# Editing a nanobody against a DUF924 protein

The target was a DUF924 domain-containing protein from Alphaproteobacteria, possibly a single domain of the full protein. Its site was mostly helical, with aromatic side chains set among charged and polar ones, and extended to the C-terminal tail.

Target sequence: MSDVIERVLGFWFLPPEKTDADAAREIWFTSDPEFDCEVAERFMADYKKARRCRYDDLGQTAIGSVVLVIMLDQFPRNLFRGSAQAFATDARAREVADRALANGFDRELGTWQRMFLYLPFEHSEGFADQERSVALFTELGHAETLKYAISHRDIIQQFGRFPTRNAALGRINTAEERKFLKDFSEF

Starting nanobody (VHH): QVQLQESGGGLVQPGSSLRLSCAASGFTFDDYDMHWVRQAPGKGPEWVSSILSFPSAKNYATSVKGRFSISRDNPSKTLYLQMNSLRPEDSAVYYCAAGPFDPFFEGPGKLDYRGQGTQVTVSS

Modelled complex:
């Protein structure tokens, strides 16, 4: 087993005796500076390797594909909050996920591993990817995560992009996007 | 008809505690991520805290972490915010809101519903 696979799995999913395989781990949905610092201390070097395609061979297995997707899709969101860098490897993560699905690798995975393998499509600003995301989360059979997939699809259907990313990406809001963001900002 | 009705605000001295409530009706409360957002006079809205419908993860703005605690009671369709060690800069109208949480944005990525607000004033 690759050293990086063991390190990422042990960190992200915790040993099985400490985590219910069917329970969602709350930290994945929490913005926590201490957790972000821990990701940086343990995995910044591995992220840089993954970004430079030094870990692409991980995509040859189901577990390796999940680990590579986590490194390309999830870690940048912990490492680079508020920055365009958070999204820089999203397209690469989609390519890894696409290949894994073409090989049937998701059939070898548990529920939460499948969720992370599918998230690159939910994070895409492409509508076709969003339709694929909803289909994949429907097949996952987990109603709560499907609601998030549907919400993301609906935003892309309406705007063609995620307006909440505009500031980080240096994109100018349209009038419609300002209204959308203003509904939050102008109580 | 959807309603979010906040209550529990008031005038208090620094260091005091308050508990805000938000009664929800007209939608499937259990399925929604819920939020507190506050707005001080002459300022833009500031996200305070969120609690997800699944998992029940809780998120806090840096300015309130360690002092405020969000919770929800799905049977009573009620969202709560326990505010401890209140400071003058916490003075604002506090709004209850429903919509999917966005971890990158640190707050709701889309607001589906919002309330009318309750005033909190912290003054010596």
């Amino acid at each position: 087993m690759s050293d990086v696979i063991e390190r990422v799995l042990g960190f992200w999913f915790l040993p099985p005796e400490k985590t219910d395989a069917d329970a969602a781990r709350e930290i994945w949905f929490t913005s926590d500076p201490e957790f972000d610092c821990e990701v940086a201390e343990r995995f910044m070097a591995d992220y840089k390797k993954a970004r430079r395609c030094r870990y692409d061979d991980l995509g040859q297995t189901a577990i390796g594909s999940v680990v590579l997707v986590i490194m390309l899709d999830q870690f940048p969101r912990n490492l680079f909050r508020g920055s365009a860098q958070a999204f820089a490897t999203d397209a690469r993560a989609r390519e890894v996920a696409d290949r894994a699905l073409a090989n049937g690798f998701d059939r070898e995975l548990g529920t939460w591993q499948r969720m992370f393998l599918y998230l690159p499509f939910e994070h895409s600003e492409g509508f076709a990817d969003q339709e694929r995301s909803v289909a994949l989360f429907t097949e996952l059979g987990h109603a709560e995560t499907l609601k998030y997939a549907i919400s993301h699809r609906d935003i892309i259907q309406q705007f063609g992009r995620f307006p909440t990313r505009n500031a980080a990406l240096g994109r100018i809001n349209t009038a419609e996007e300002r209204k959308f963001l203003k509904d939050f900002s102008e109580f | 008809q959807v309603q979010l009705q906040e209550s529990g605000g008031g005038l208090v001295q620094p260091g005091s505690s308050l508990r805000l409530s938000c009664a929800a009706s007209g939608f499937t409360f259990d399925d929604y991520d819920m939020h507190w957002v506050r707005q001080a006079p002459g300022k833009g809205p500031e996200w305070v805290s969120s609690i997800l419908s699944f998992p029940s993860a809780k998120n806090y703005a840096t300015s309130v972490k360690g002092r405020f605690s969000i919770s929800r009671d799905n049977p009573s369709k009620t969202l709560y915010l326990q505010m401890n060690s209140l400071r003058p800069e916490d003075s604002a109208v506090y709004y209850c809101a429903a919509g999917p949480f966005d971890p990158f944005f640190e707050g709701p990525g889309k607001l589906d519903y919002r309330g009318q607000g309750t005033q909190v004033t912290v003054s010596s």

All structures and binding outcomes here were computed predictions, not measurements. Numbering ran sequentially along each chain rather than by an antibody scheme. Each mutant was made by editing the best binder so far, the incumbent, and was compared with it.

## Mutant 1

The edit was F to N at position 54, in CDR2, where the ring had rested against target A24, W112, H142 and E144. The predicted interaction with the target suffered badly. No reliable pose emerged, so the new contacts were unknown. A small polar amide probably could not replace the ring's broad nonpolar surface.

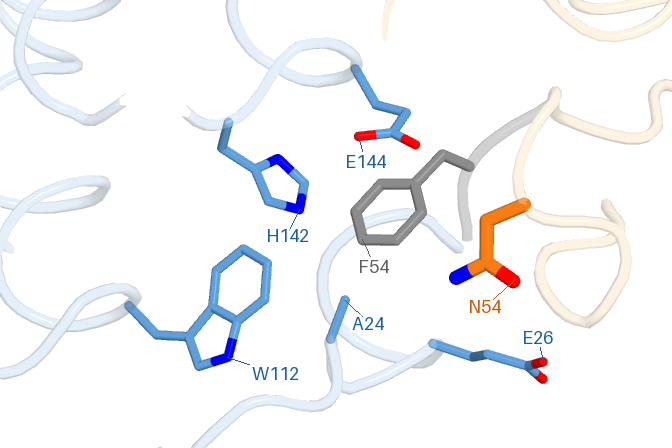
F to N at position 54, laid onto the incumbent's pose, with the old side chain gray, the new one orange and target A24, W112, H142 and E144 blue. In every panel, a dashed line is a polar contact in that particular model; a bond that most other predictions lack is treated as absent in the text.

## Mutant 2

Two CDR3 edits came together: P to K at position 100 and K to R at position 110. The proline had lain against target S151, and the lysine against target F180. Taken together, the edits appeared to disfavor predicted binding. Both new side chains only grazed those partners, while binder D33 lost its packing on target Y148 and binder E106 let go of target S31. The loop may have seated less well, though neither edit could be singled out.

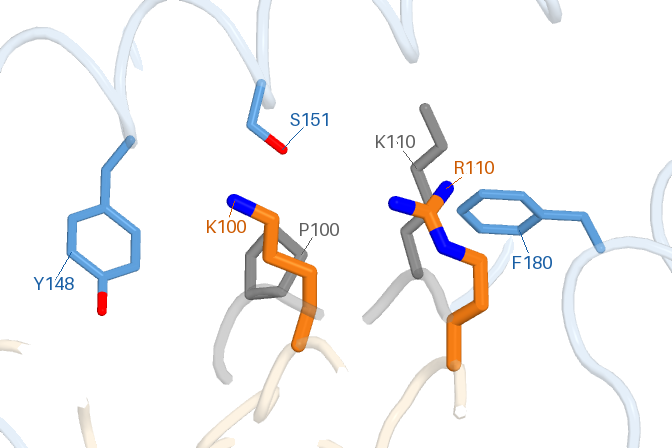
P to K at position 100 and K to R at position 110, with target Y148, S151 and F180.

## Mutant 3

The edits were P to L at position 55 and S to Q at position 56, in CDR2. The proline had contacted target A24, E26 and F29, while the serine had just brushed E26. Introduced into this binder, the pair was an improvement for predicted binding, and this mutant became the incumbent.

Binder L55 kept the proline's partners and added target R25, whereas Q56 stayed peripheral. Binder F54 gained target F29, and binder V37 lost target F187. The contacts suggested that leucine filled the patch better, but it was never tested alone.

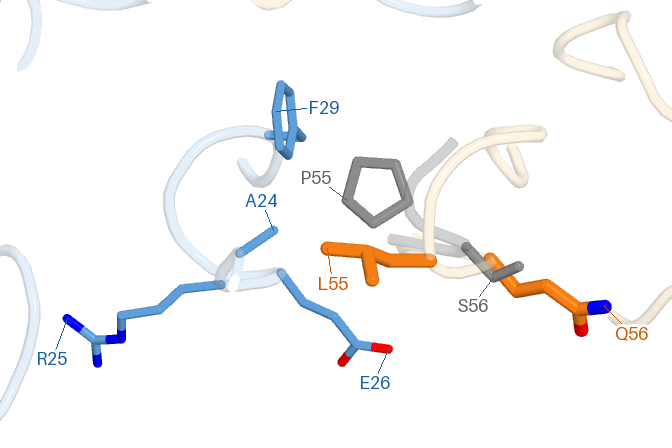
P to L at position 55 and S to Q at position 56, with target A24, R25, E26 and F29.

## Mutant 4

The edit was F to N at position 105, in CDR3, where the ring had touched target T164 and L181. The modelled interaction was essentially unaffected, and the incumbent stayed. Asparagine kept the T164 contact, binder V37 regained target F187, and binder K65 formed a salt bridge with target D32. Either the ring contributed little or these gains offset its loss.

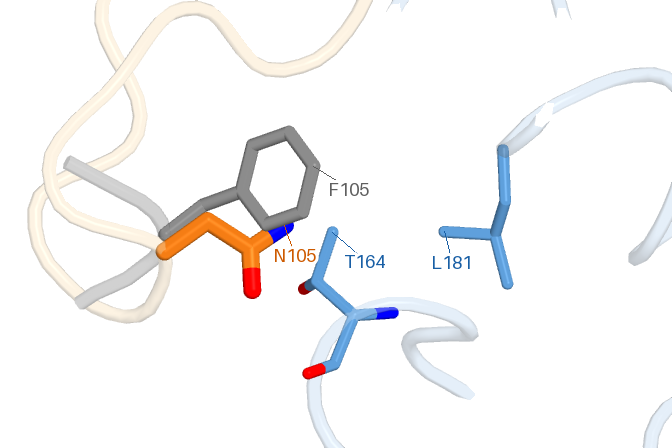
F to N at position 105, with target T164 and L181.

## Mutant 5

This mutant combined D to V at position 33, in CDR1, with L to V at position 52, in CDR2. The aspartate had formed a salt bridge with target K147 and had both hydrogen-bonded to and leaned on target Y148. The leucine had met target F29. Together, the edits appeared to strongly disfavor predicted binding. The binder could not be placed reliably. Valine lacks the carboxylate and is shorter than leucine, so either edit could have been responsible.

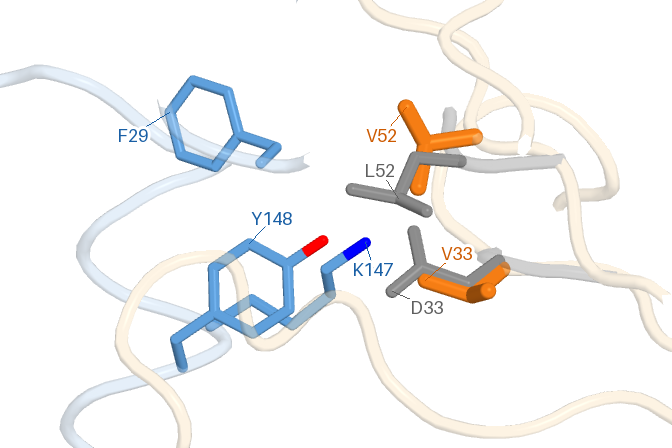
D to V at position 33 and L to V at position 52, laid onto the incumbent's pose, with target F29, K147 and Y148.

## Mutant 6

The edits were F to W at position 54 and N to L at position 59. The phenylalanine had sat among target A24, F29, W112, H142 and E144. The asparagine had hydrogen-bonded to the backbone of target F29 and S31 and touched T30. The pair was a large setback for expected binding, and gave no trustworthy pose. Tryptophan may have been too bulky, and a leucine side chain cannot make hydrogen bonds, but these effects were not separated.

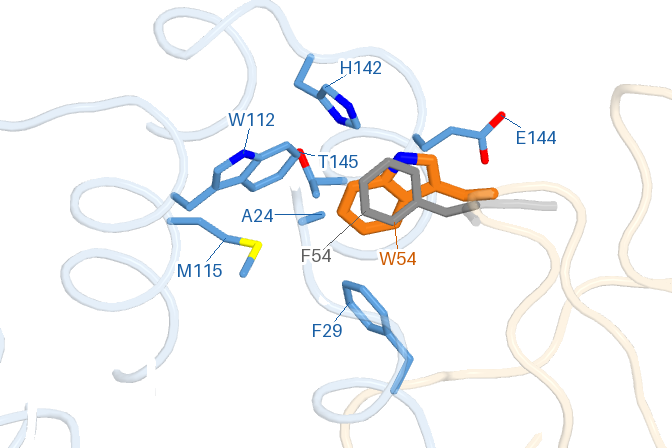
F to W at position 54, with target A24, F29, W112, H142 and E144.

## Mutant 7

Here D to I at position 31 accompanied L to R at position 55. The aspartate had sat near the like-charged target E144, with its backbone hydrogen-bonded to target K147. The leucine had covered target A24, R25, E26 and F29. The computed interaction suffered severely. Binder I31 kept the backbone bond, but R55 only skimmed target A23 and A24. Lost CDR2 packing was a plausible cause, although the edit at 31 may have contributed.

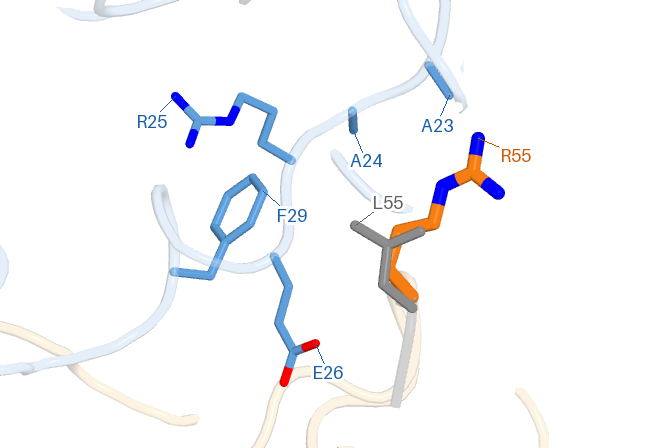
L to R at position 55, with target A23, A24, R25, E26 and F29.

## Mutant 8

The edits were L to F at position 55 and F to A at position 101. The leucine had contacted target A24, R25, E26 and F29, while the phenylalanine had lightly touched target F29 and Y148. As a pair, they appeared to disfavor modelled binding.

The pose shifted, leaving binder F55 against target F29 and W112, and A101 without a lasting partner. Binder D31 traded its backbone bond to target K147 for a salt bridge, and binder D33 lost its bonds to target K147 and Y148. Added framework packing on the target's tail apparently did not compensate.

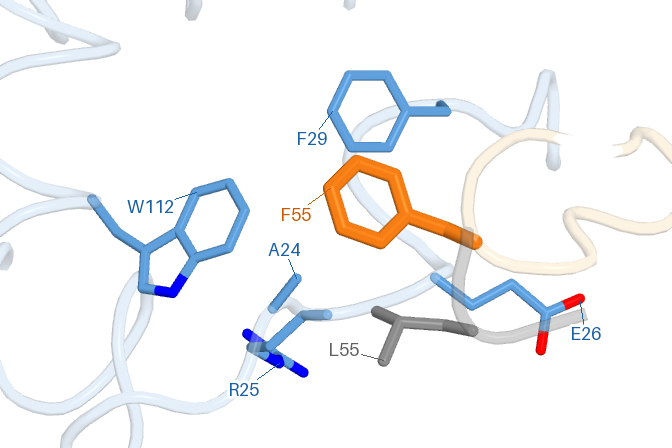
L to F at position 55, with target A24, R25, E26, F29 and W112.

## Mutant 9

This mutant paired N to V at position 59 with E to S at position 106. The asparagine had bonded to the target backbone at F29 and S31, and the glutamate had hydrogen-bonded to and touched S31. In this binder, the edits were a major setback for predicted binding. No dependable pose was found, possibly because both edits removed hydrogen bonds to the same short stretch of target.

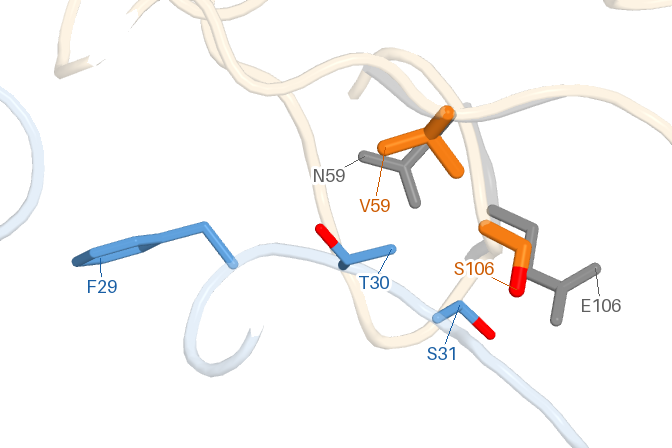
N to V at position 59 and E to S at position 106, laid onto the incumbent's pose, with target F29, T30 and S31.

## Mutant 10

The edit was K to E at position 110, where the lysine had lain against target F180. The predicted interaction suffered. Glutamate found no stable contact and the pose moved. Despite new contacts around target F29 and S31, binder D102 lost its hydrogen bond to target T164, and binder F104 left target F87. Lysine's longer hydrocarbon stem probably suited the F180 ring better, and nearby target D154 may have repelled the new acid.

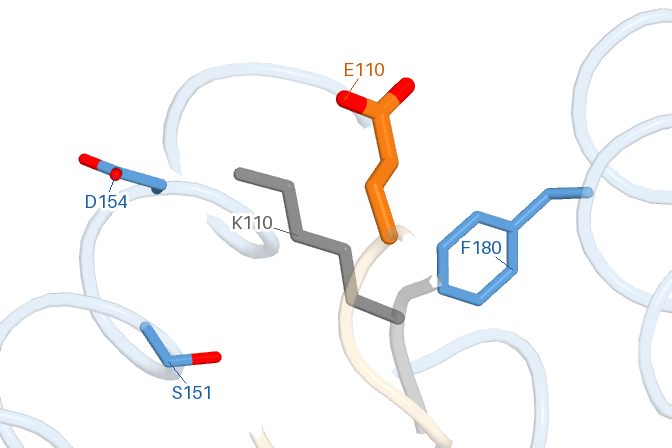
K to E at position 110, with target S151, D154 and F180.

## Mutant 11

The edit was G to L at position 109, in CDR3, where glycine had scarcely reached target F180. Taken on its own, it appeared to favor predicted binding, and it joined L55 and Q56 in the new incumbent.

The leucine settled against target H152 and I155. Binder P103 gained target F29 and binder F104 gained target R77, although binder D102 lost its bond to target T164. A nonpolar side chain likely covered helix surface that glycine had left bare.

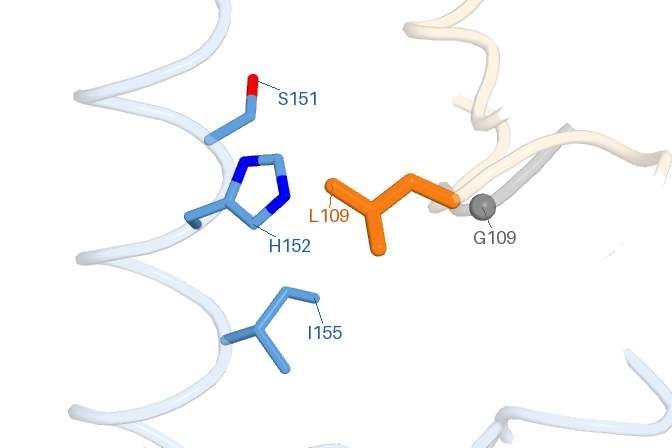
G to L at position 109, with target S151, H152 and I155.

## Mutant 12

The edits were F to Y at position 54 and P to F at position 100. The phenylalanine had contacted target A24, F29, W112, H142 and E144, and the proline target Y148 and S151. Introduced together, they were a setback for computed binding.

Both new residues kept those partners, with Y54 adding a hydrogen bond to target H142 and F100 reaching target K147. Binder A57 gained target F29, while binder F105 lost target T164. The contacts did not readily explain the decline.

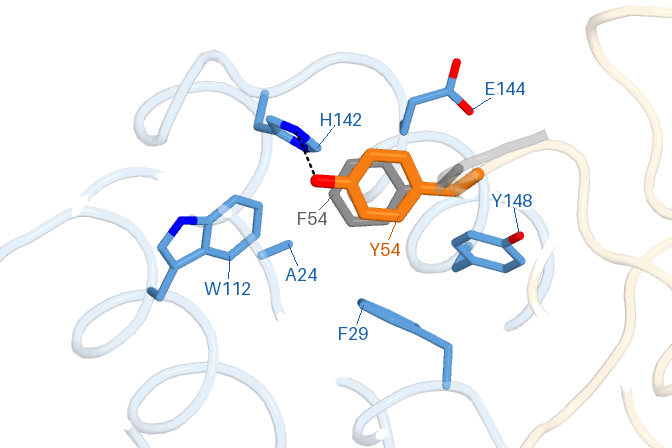
F to Y at position 54, with target A24, F29, W112, H142, E144 and Y148.

## Mutant 13

The edit was D to I at position 33, whose carboxylate had engaged target K147 and Y148. The modelled interaction suffered greatly. Isoleucine made no persistent contact, binder D31 and S53 lost their hydrogen bonds to target K147, and binder E106 lost its bond to target S31. The aspartate seemed to support a wider polar network that a hydrocarbon could not sustain.

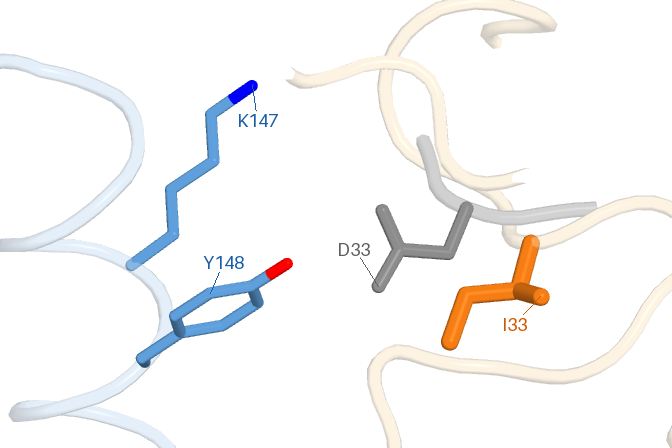
D to I at position 33, with target K147 and Y148.

## Mutant 14

The edit was D to N at position 33, replacing the partner of target K147 and Y148 with a neutral residue of similar shape. Alone, it appeared to strongly disfavor predicted binding. Asparagine merely brushed target E144 and Y148, and binder S53 again lost its bond to K147. Since similar size and polarity were not enough, the negative charge was probably what mattered.

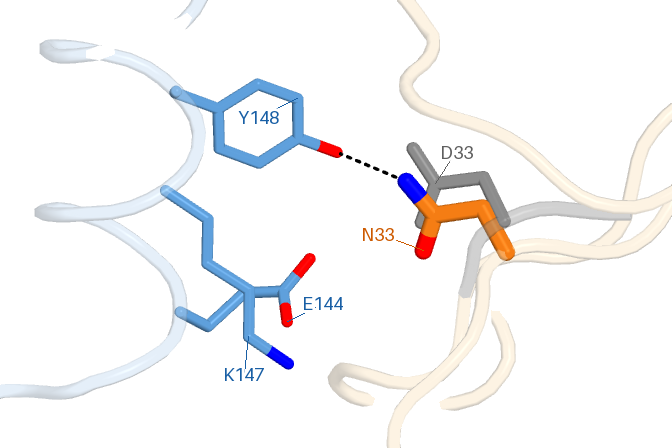
D to N at position 33, with target E144, K147 and Y148.

## Mutant 15

This mutant combined S to R at position 53 with P to F at position 100. The serine had hydrogen-bonded to target K147, and the proline had rested on target Y148 and S151. The combination was a large setback for expected binding.

Binder R53 formed a salt bridge with target E144 but sat near the positive K147, while F100 added target H152. Binder D33 and L52 lost their packing on target Y148 and F29, respectively. Arginine's bulk and charge may have disturbed the K147 network, though it was not tested alone.

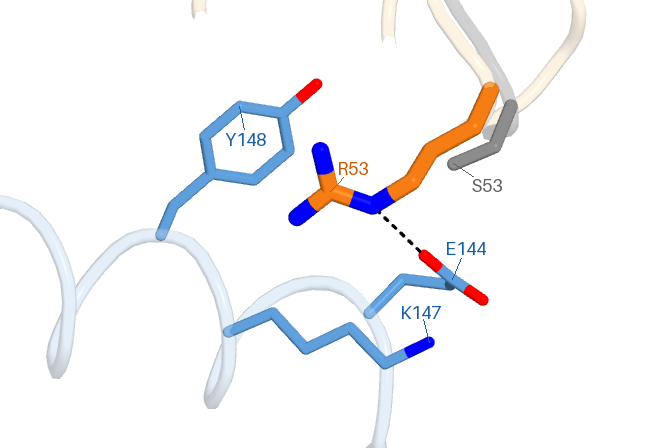
S to R at position 53, with target E144, K147 and Y148.

## Mutant 16

The edit was P to I at position 100, where proline had contacted target Y148 and S151. The predicted interaction was essentially unaffected, so the incumbent stayed. Isoleucine kept both partners and added target K147. This suggested that a modest nonpolar side chain sufficed here, without proline's rigidity.

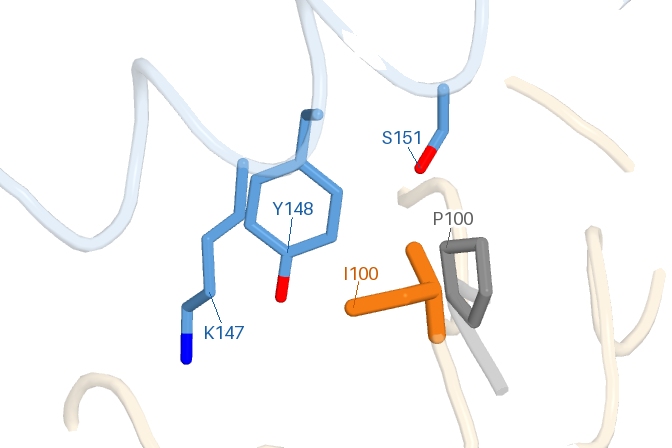
P to I at position 100, with target K147, Y148 and S151.

## Mutant 17

The edits were D to Y at position 33 and A to R at position 57. The aspartate had bonded to target K147 and Y148, and the alanine had touched target E26. Jointly, they appeared to strongly disfavor modelled binding, and no reliable pose resulted. Losing the carboxylate could have been enough, judging by the single edits at 33, so arginine's effect remained unknown.

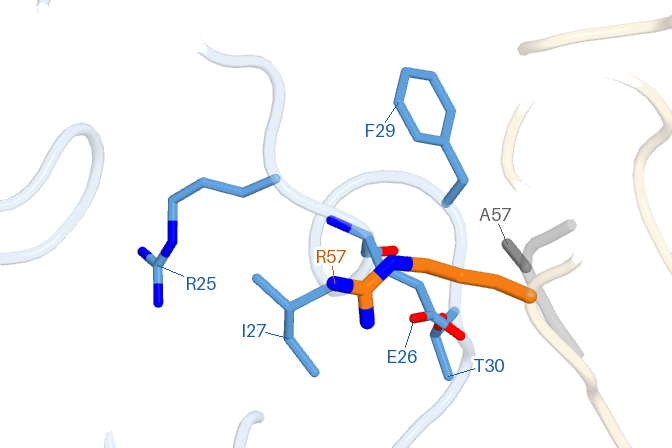
A to R at position 57, laid onto the incumbent's pose, with target R25, E26, I27, F29 and T30.

## What the predictions favored

The best design was mutant 11, carrying P to L at position 55, S to Q at position 56 and G to L at position 109. Its predicted binding was far better than that of the starting design, with moderate confidence in the modelled interface.

Final sequence: QVQLQESGGGLVQPGSSLRLSCAASGFTFDDYDMHWVRQAPGKGPEWVSSILSFLQAKNYATSVKGRFSISRDNPSKTLYLQMNSLRPEDSAVYYCAAGPFDPFFEGPLKLDYRGQGTQVTVSS

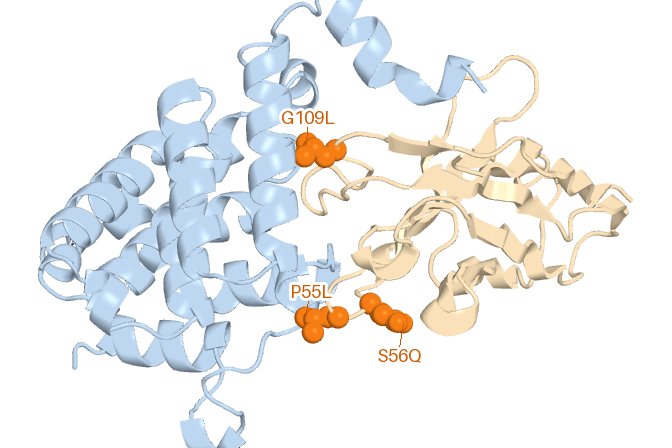
The final complex, with the target pale blue, the binder pale orange and the side chains that differ from the start as orange spheres.

The predictions favored a negative charge at binder position 33, facing target K147 and Y148 and supported by hydrogen bonds from binder S53 and the D31 backbone. Binder N59 and E106 formed another polar attachment, at target F29 to S31, though they were only edited in pairs.

Around these, the favored packing came from phenylalanine at binder position 54 near target W112, leucine at 55 near target A24 and F29, leucine at 109 against target H152 and I155, and lysine at 110 against target F180. The binder's framework covered target F184 and F187. Binder position 100 tolerated isoleucine, and 105 tolerated asparagine.

The predictions argued against removing the charge at binder position 33, placing a small polar residue at 54, or putting an acid at 110. Less certainly, because the edits were paired, they disfavored arginine at 53 or 55, phenylalanine at 55 or 100, and larger aromatics at 54.